Side-chain requirements of a nanobody designed against a sugar fermentation stimulation protein homolog

The target was the sugar fermentation stimulation protein homolog from Cyanothece sp.

Target sequence: MAEWIYQYPPLLAGTLLQRYKRFFADIELESGEVITAHCPNTGPMTGISTPGSRVQVSRSNNPNRKLAYTWEMIQVEDTEPTWVGVNTGLPNQVTKLVLAAHLIPELGDYDQIRFEVPYGSEKSRVDFLLTGSDRPPTYVEVKSTTWTKGQLALFPDTVTTRGQKHIRELMALLPAHQAVMLYFINRGDCHQFAPGESADPVYAQLLRTAVAAGLQVLPCRFEITPEGICYLGLADLVL

Starting nanobody, numbered sequentially: QVQLVESGGGLVQPGRSLRLSCAASGYDFDDFSFAWYRQAPGKQRELVASIFPDGETDYADSVKGRFTISRDNGKNTVYLQMNSLKPEDTAVYYCNVLDIEYWGQGTQVTVSS

Co-folded model of the target and the binder:
Amino acid sequence: MAEWIYQYPPLLAGTLLQRYKRFFADIELESGEVITAHCPNTGPMTGISTPGSRVQVSRSNNPNRKLAYTWEMIQVEDTEPTWVGVNTGLPNQVTKLVLAAHLIPELGDYDQIRFEVPYGSEKSRVDFLLTGSDRPPTYVEVKSTTWTKGQLALFPDTVTTRGQKHIRELMALLPAHQAVMLYFINRGDCHQFAPGESADPVYAQLLRTAVAAGLQVLPCRFEITPEGICYLGLADLVL
Amino acid sequence: QVQLVESGGGLVQPGRSLRLSCAASGYDFDDFSFAWYRQAPGKQRELVASIFPDGETDYADSVKGRFTISRDNGKNTVYLQMNSLKPEDTAVYYCNVLDIEYWGQGTQVTVSS
């Protein structure tokens, strides 16, 4: 009974041979052909780049791209066999569909969704702005994560000065506007979310401060499959 | 919406220096990774240098020790300092946002006596 909000194009299965230069992935397809795929995730990819793991790739029809393949997901066995999304370009696209379908009741009713809206004094753009006649504007920033300890999803997995900046800018909107930090948990096996204190203690303290000031945190769970992505509701927030 | 504007190309004599700039706008610069690629006539586009948000850099063997990639997050700009230029460095140089594979339009560098 999976109800996916996003449907992948036809994907090719393979095995990860190596990730190198942070944005290349050599993959052996089931045909035996070895290809080089673009790795959209240029970060540490903690726990999700082990050679020998099962992967899925998409083929691009865009003639302007140098690499014809994109690495879309990897299967891990941290707690159970689980597909983890590695295409960092997808979380905002999927969130747009989730917001348009009104799948997050905690956001209340809104009439309009605007994208990439300028805000703050530091040349930032918020991912989404939700508006309606009986509500203050709601600023929504999206962060994706794949880092886990057991069933606990964690963000960030390294120091993120940009993430710290976004929390400060969202907090500056309060209380006149509503502000939301939405965490896109790019794997279905996490039931809790916490800030990644060991990786960025300043981020973790900023998030706690912002929540005390009225920032809403929505840790959204998603199941990733080779056919599509399903929204699973919220994880428990651990601050 | 992402925009990349390259500048600083030109005609120079061998042994001289150029500095290329890539100004980015329309998005948050600090979290993206960038690269310079180049394409010589009749050749495939090749990776020259890359830079990541954590400050890590990487270089093609052919330019190590001569080229330096850097970024200024306050100016949303990536630079390529090219020293000791050789005729073999003649190419169109492209800025690229690695995370989304977005390309600039390129700037011509010609090294000739």

All structures and outcomes described here were predicted by computation, and none was measured experimentally.

(1) The first variant introduced S33R, F52L and D99Y into the starting nanobody, the initial template. S33 and D99 had hydrogen-bonded to target T42, while F52 lay against target R22, F23 and T42. Predicted affinity decreased sharply. No reliable binding mode emerged, possibly because two bulky replacements crowded T42 while an aromatic contact was removed.

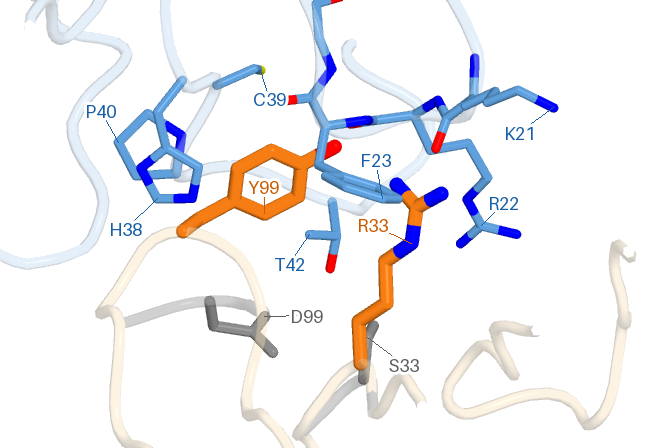
D99Y and S33R overlaid on the template pose near target F23, H38 and T42, with old side chains gray, new ones orange and target residues blue. Each close-up shows one of several predicted models, with close polar atoms joined by dashes; some don't hold up in repeat predictions, and the text doesn't count them.

(2) S33N and F52L altered two of the same contacts, and D54S replaced a salt-bridge partner of target R22. The calculation strongly disfavored this combination and could not place the nanobody with confidence. Losing both a ring and a negative charge beside R22 may have been responsible.

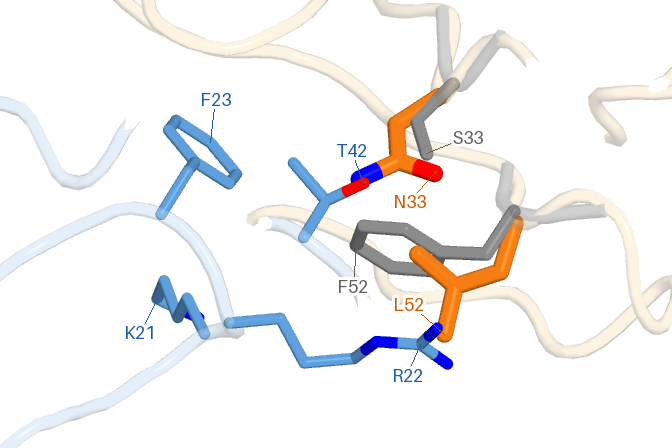
F52L and S33N overlaid on the template pose near target R22, F23 and T42.

(3) D30E, F32K and D99E came next. D30 had grazed target R162, F32 had no stable partner, and D99 hydrogen-bonded to target T42. The predicted effect was positive, and this variant became the template. E30 now rested against R162, and E99 both bonded to and packed against T42, although binder S33 lost its packing there. Glutamate's extra methylene plausibly improved reach while preserving charge, but no mutation was tested alone.

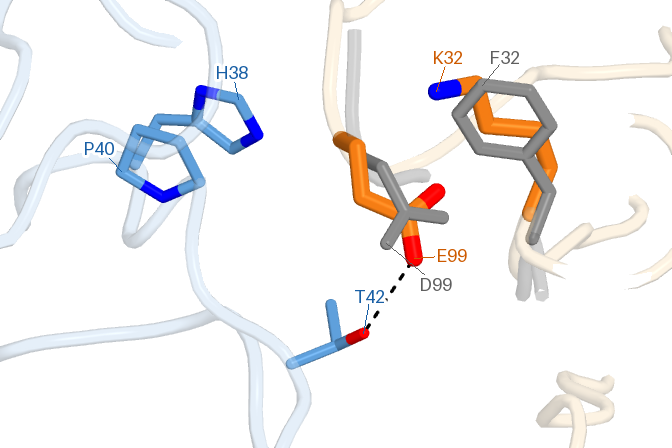
D99E and F32K with target H38, P40 and T42.

(4) Y27F removed the hydroxyl from a ring lying against target E116 and R125, and S33Q lengthened a hydrogen-bond partner of target T42. Predicted binding was much weaker. The nanobody adopted a different pose, with F27 lacking a stable contact and Q33 touching target F115 and bonding to its backbone. Glutamine may have fitted poorly at the original site, or the tyrosine hydroxyl may have mattered.

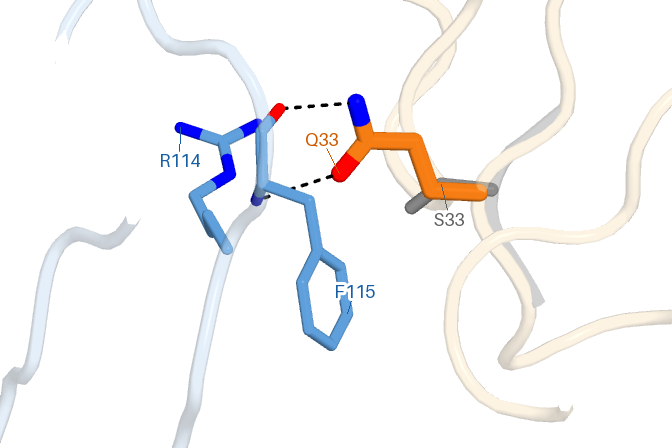
S33Q near target R114 and F115, with the template overlaid on the variant's pose.

(5) F52Y added a hydroxyl to the ring contacting target R22, F23 and T42, while E99Q neutralized the glutamate bonded to T42. The predicted effect was strongly negative. These conservative mutations left no dependable pose, suggesting little room for the hydroxyl, a need for the carboxylate, or both.

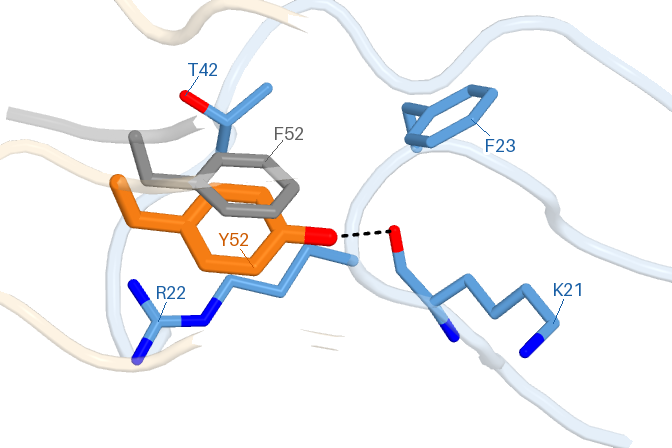
F52Y with target K21, R22, F23 and T42.

(6) This variant combined D31G, L98I and I100R. D31 had formed a salt bridge with target R162, L98 touched target F23 and made a backbone hydrogen bond to target H38, and I100 only brushed H38. Predicted affinity increased, and all three mutations were carried forward. I98 kept leucine's contacts, while G31 and R100 scarcely reached the target. Binder E101 gained packing against H38 but lost hydrogen bonds to the backbone of target K66 and L67, and binder L47 lost contact with target K21. These contacts did not readily explain the gain.

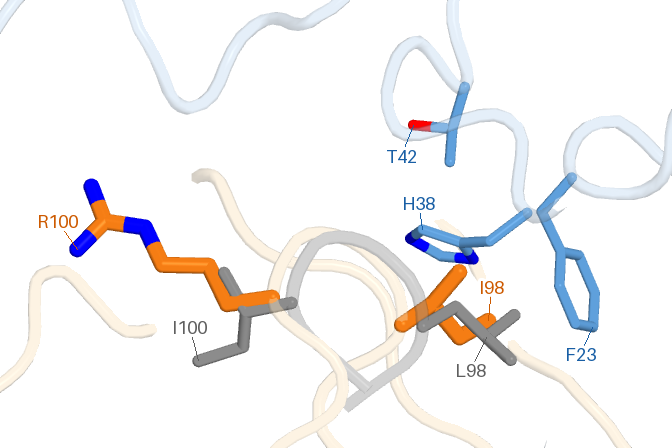
L98I and I100R with target F23, H38 and T42.

(7) S50R, F52Y and D58V all lay in CDR2, where S50 had grazed target F23, F52 covered target R22, F23 and T42, and D58 paired with target K21. The variant was heavily disfavored by the calculation. No convincing complex formed, perhaps because adding arginine and removing an acid opposed the basic K21–R22 patch. F52Y was again a possible contributor.

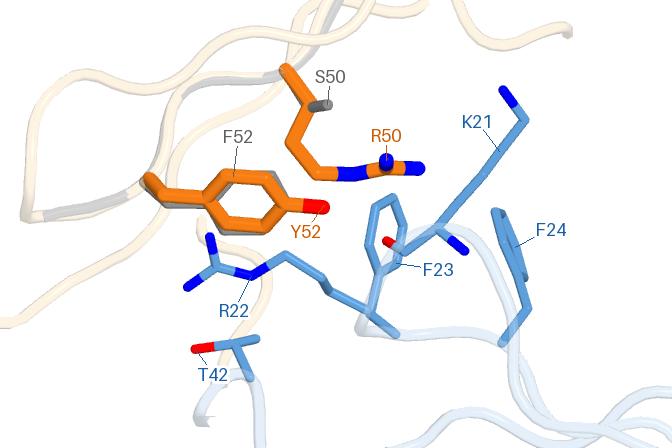
F52Y and S50R overlaid on the template pose near target K21, R22 and F23.

(8) G26R, D54E and I98F changed, respectively, a marginal contact with target E116, a salt bridge to target R22 and packing against target F23. Predicted binding weakened greatly, and the pose became uncertain. Phenylalanine may have been too bulky beside F23, although either accompanying mutation could have contributed.

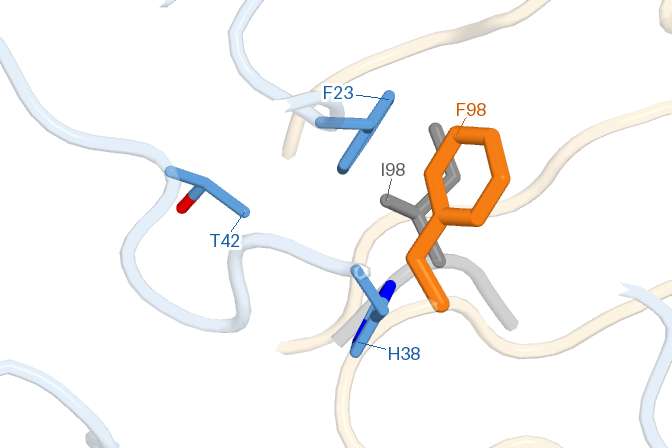
I98F with target F23, H38 and T42.

(9) D28A and E56Q neutralized the salt-bridge partners of target R162 and R22, respectively, and I98L restored the original residue against target F23. A large decrease in predicted affinity followed. A28 had no stable contact, Q56 retained only a hydrogen bond to R22, and L98 reproduced isoleucine's contacts. The lost charge pairs were therefore the likeliest cause.

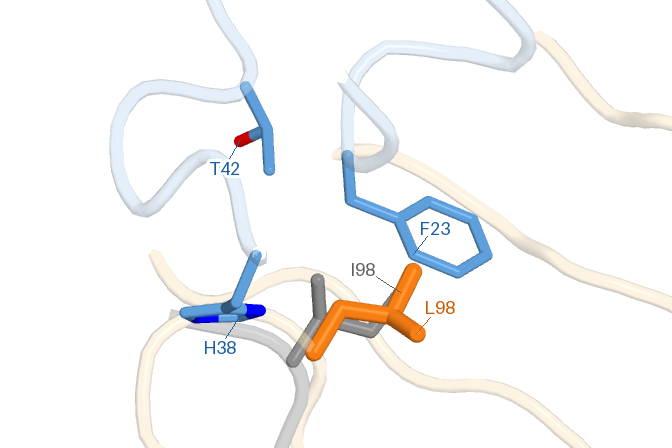
I98L with target F23, H38 and T42.

(10) In CDR1, D28S, G31K and S33G were combined. D28 had paired with target R162, G31 lightly touched it, and S33 hydrogen-bonded to target T42. The predicted effect was large and negative, with no trustworthy pose. Removing an acid and adding lysine near R162 probably turned attraction into repulsion.

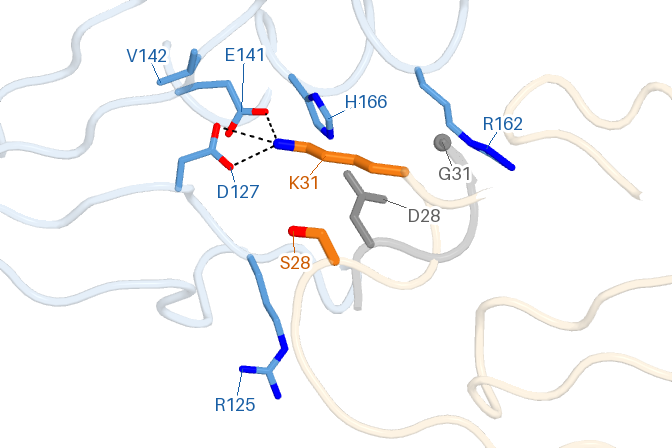
G31K and D28S with target residues including R125, R162 and H166.

(11) S50I enlarged a residue that had just reached target F23, and D54E lengthened an acid paired with target R22. The calculation strongly disfavored the pair. E54 kept the salt bridge and I50 packed against F23, but binder F52 lost its own contact with that ring. Isoleucine may thus have displaced a more valuable aromatic interaction, though a cost from the longer acid could not be excluded.

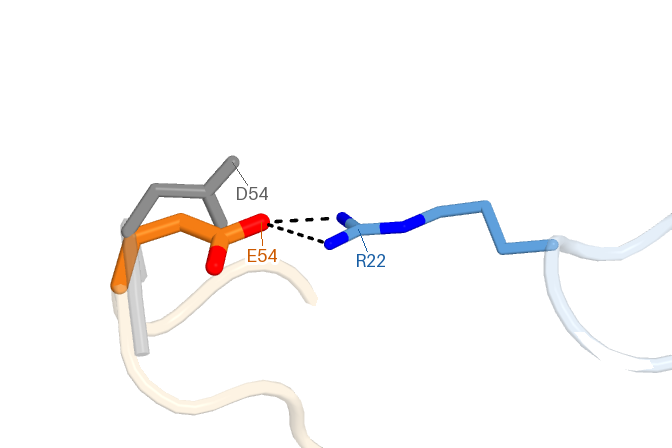
D54E with target R22.

(12) K32F and P53G changed two residues without stable target contacts, the former restoring the starting phenylalanine. Predicted binding was stronger, making this variant the template. Neither new residue engaged the target steadily, and binder S33 lost its hydrogen bond to target T42. The contacts offered no explanation, although an indirect effect on loop shape or flexibility was conceivable.

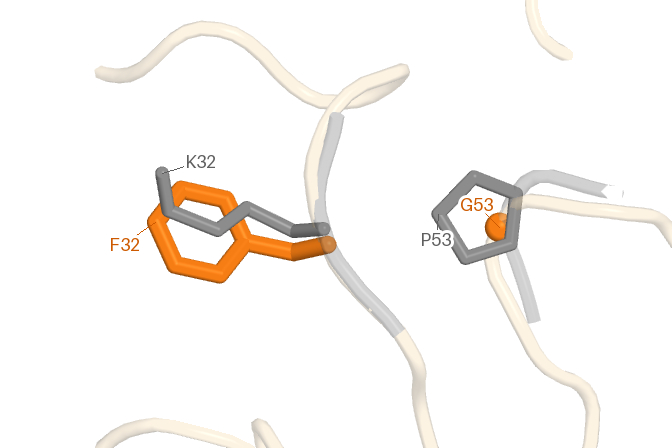
K32F and P53G, with no target residue close enough to be drawn.

(13) G26N, D54P and E99Q replaced residues that had, respectively, grazed target E116, paired with target R22 and hydrogen-bonded to target T42. Predicted affinity decreased steeply. The nanobody could not be placed reliably, plausibly because two interacting carboxylates were lost and proline constrained CDR2.

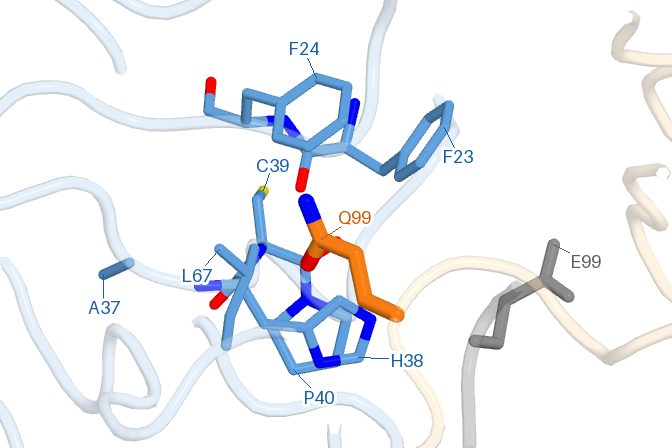
E99Q overlaid on the template pose near target F23, H38 and P40.

(14) D54N was paired with E101H. D54 had formed a salt bridge with target R22. In this template, E101 lay against target H38 and R65, formed a salt bridge with R65 and bonded to the backbone of target K66 and L67. The predicted effect was strongly negative. N54 hardly reached R22, H101 kept only the packing, and binder R45 lost its backbone hydrogen bond to K66. Polar side chains apparently could not stand in for the two acids.

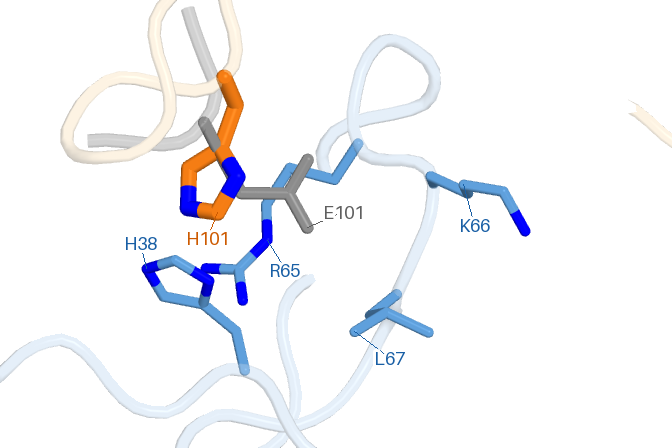
E101H with target H38, R65, K66 and L67.

(15) S33A, E99D and R100H were introduced together. S33 had only brushed target T42, E99 bonded to and packed against it, and R100 rested on target G89. Predicted binding was far weaker, with no well-defined pose. The shorter reach of aspartate would be consistent with variant 3, but the starting design had docked with D99, so the other mutations may have shared the cost.

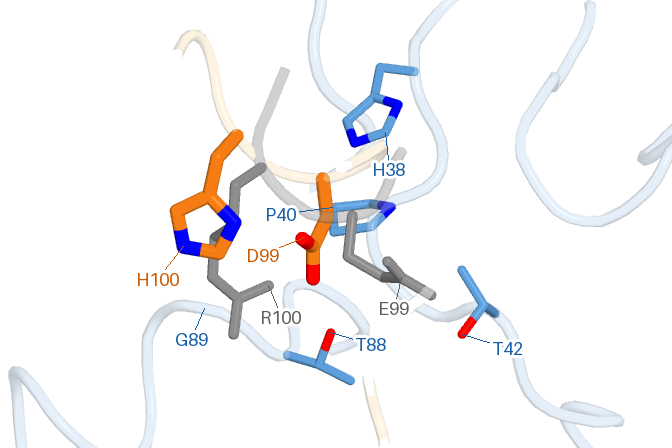
E99D and R100H with target H38, T42 and G89.

(16) F52W enlarged the ring against target R22, F23 and T42, and E101L replaced the acid engaging target H38 and R65–L67. This variant was strongly disfavored by the calculation and had no reliable placement. Leucine could supply neither the salt bridge nor the side-chain hydrogen bonds, a likely penalty, and tryptophan may have been too large.

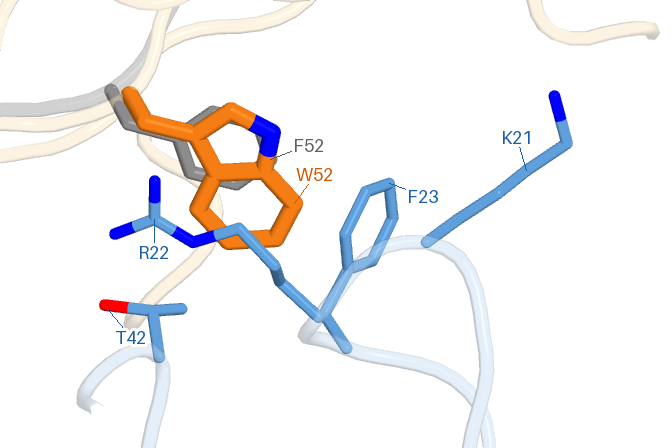
F52W overlaid on the template pose near target R22, F23 and T42.

Variant 12 was the best design, with much stronger predicted binding than the start. It carried D30E, D31G, P53G, L98I, D99E and I100R.

Final sequence: QVQLVESGGGLVQPGRSLRLSCAASGYDFEGFSFAWYRQAPGKQRELVASIFGDGETDYADSVKGRFTISRDNGKNTVYLQMNSLKPEDTAVYYCNVIEREYWGQGTQVTVSS

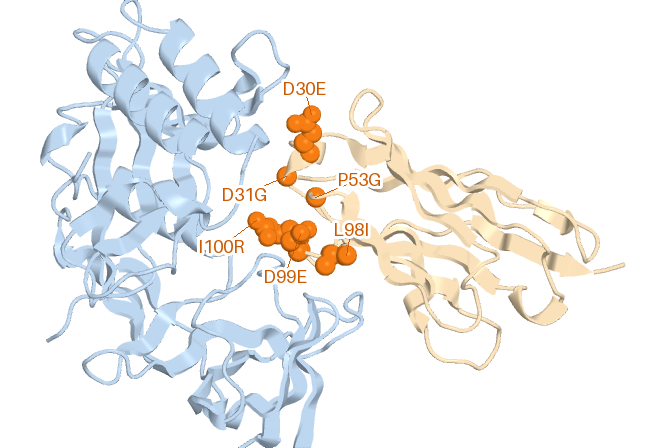
The final complex, with the target pale blue, the binder pale orange and side chains differing from the start shown as orange spheres.

Overall, the predictions favored acidic binder residues facing the target's basic side chains: D28 with R162, E30 with K165, D54 and E56 with R22, D58 with K21, and E101 with R65. E101 also bonded to the neighboring target backbone. Hydrophobic contact centered on target F23, met by binder L47, F52 and I98, while framework residues R45 and W103 engaged the target's N64–K66 stretch. The preferred side chains were phenylalanine at binder position 52, aspartate at 54, an aliphatic residue at 98, and glutamate at 99, where it reached target T42.

The calculations disfavored combinations that replaced S33 or F52, enlarged S50, put an aromatic ring at 98, or neutralized interfacial acids, with the exception of D31, whose salt bridge was lost in a favored variant. Because every variant carried several mutations, these preferences remained inferences about individual positions.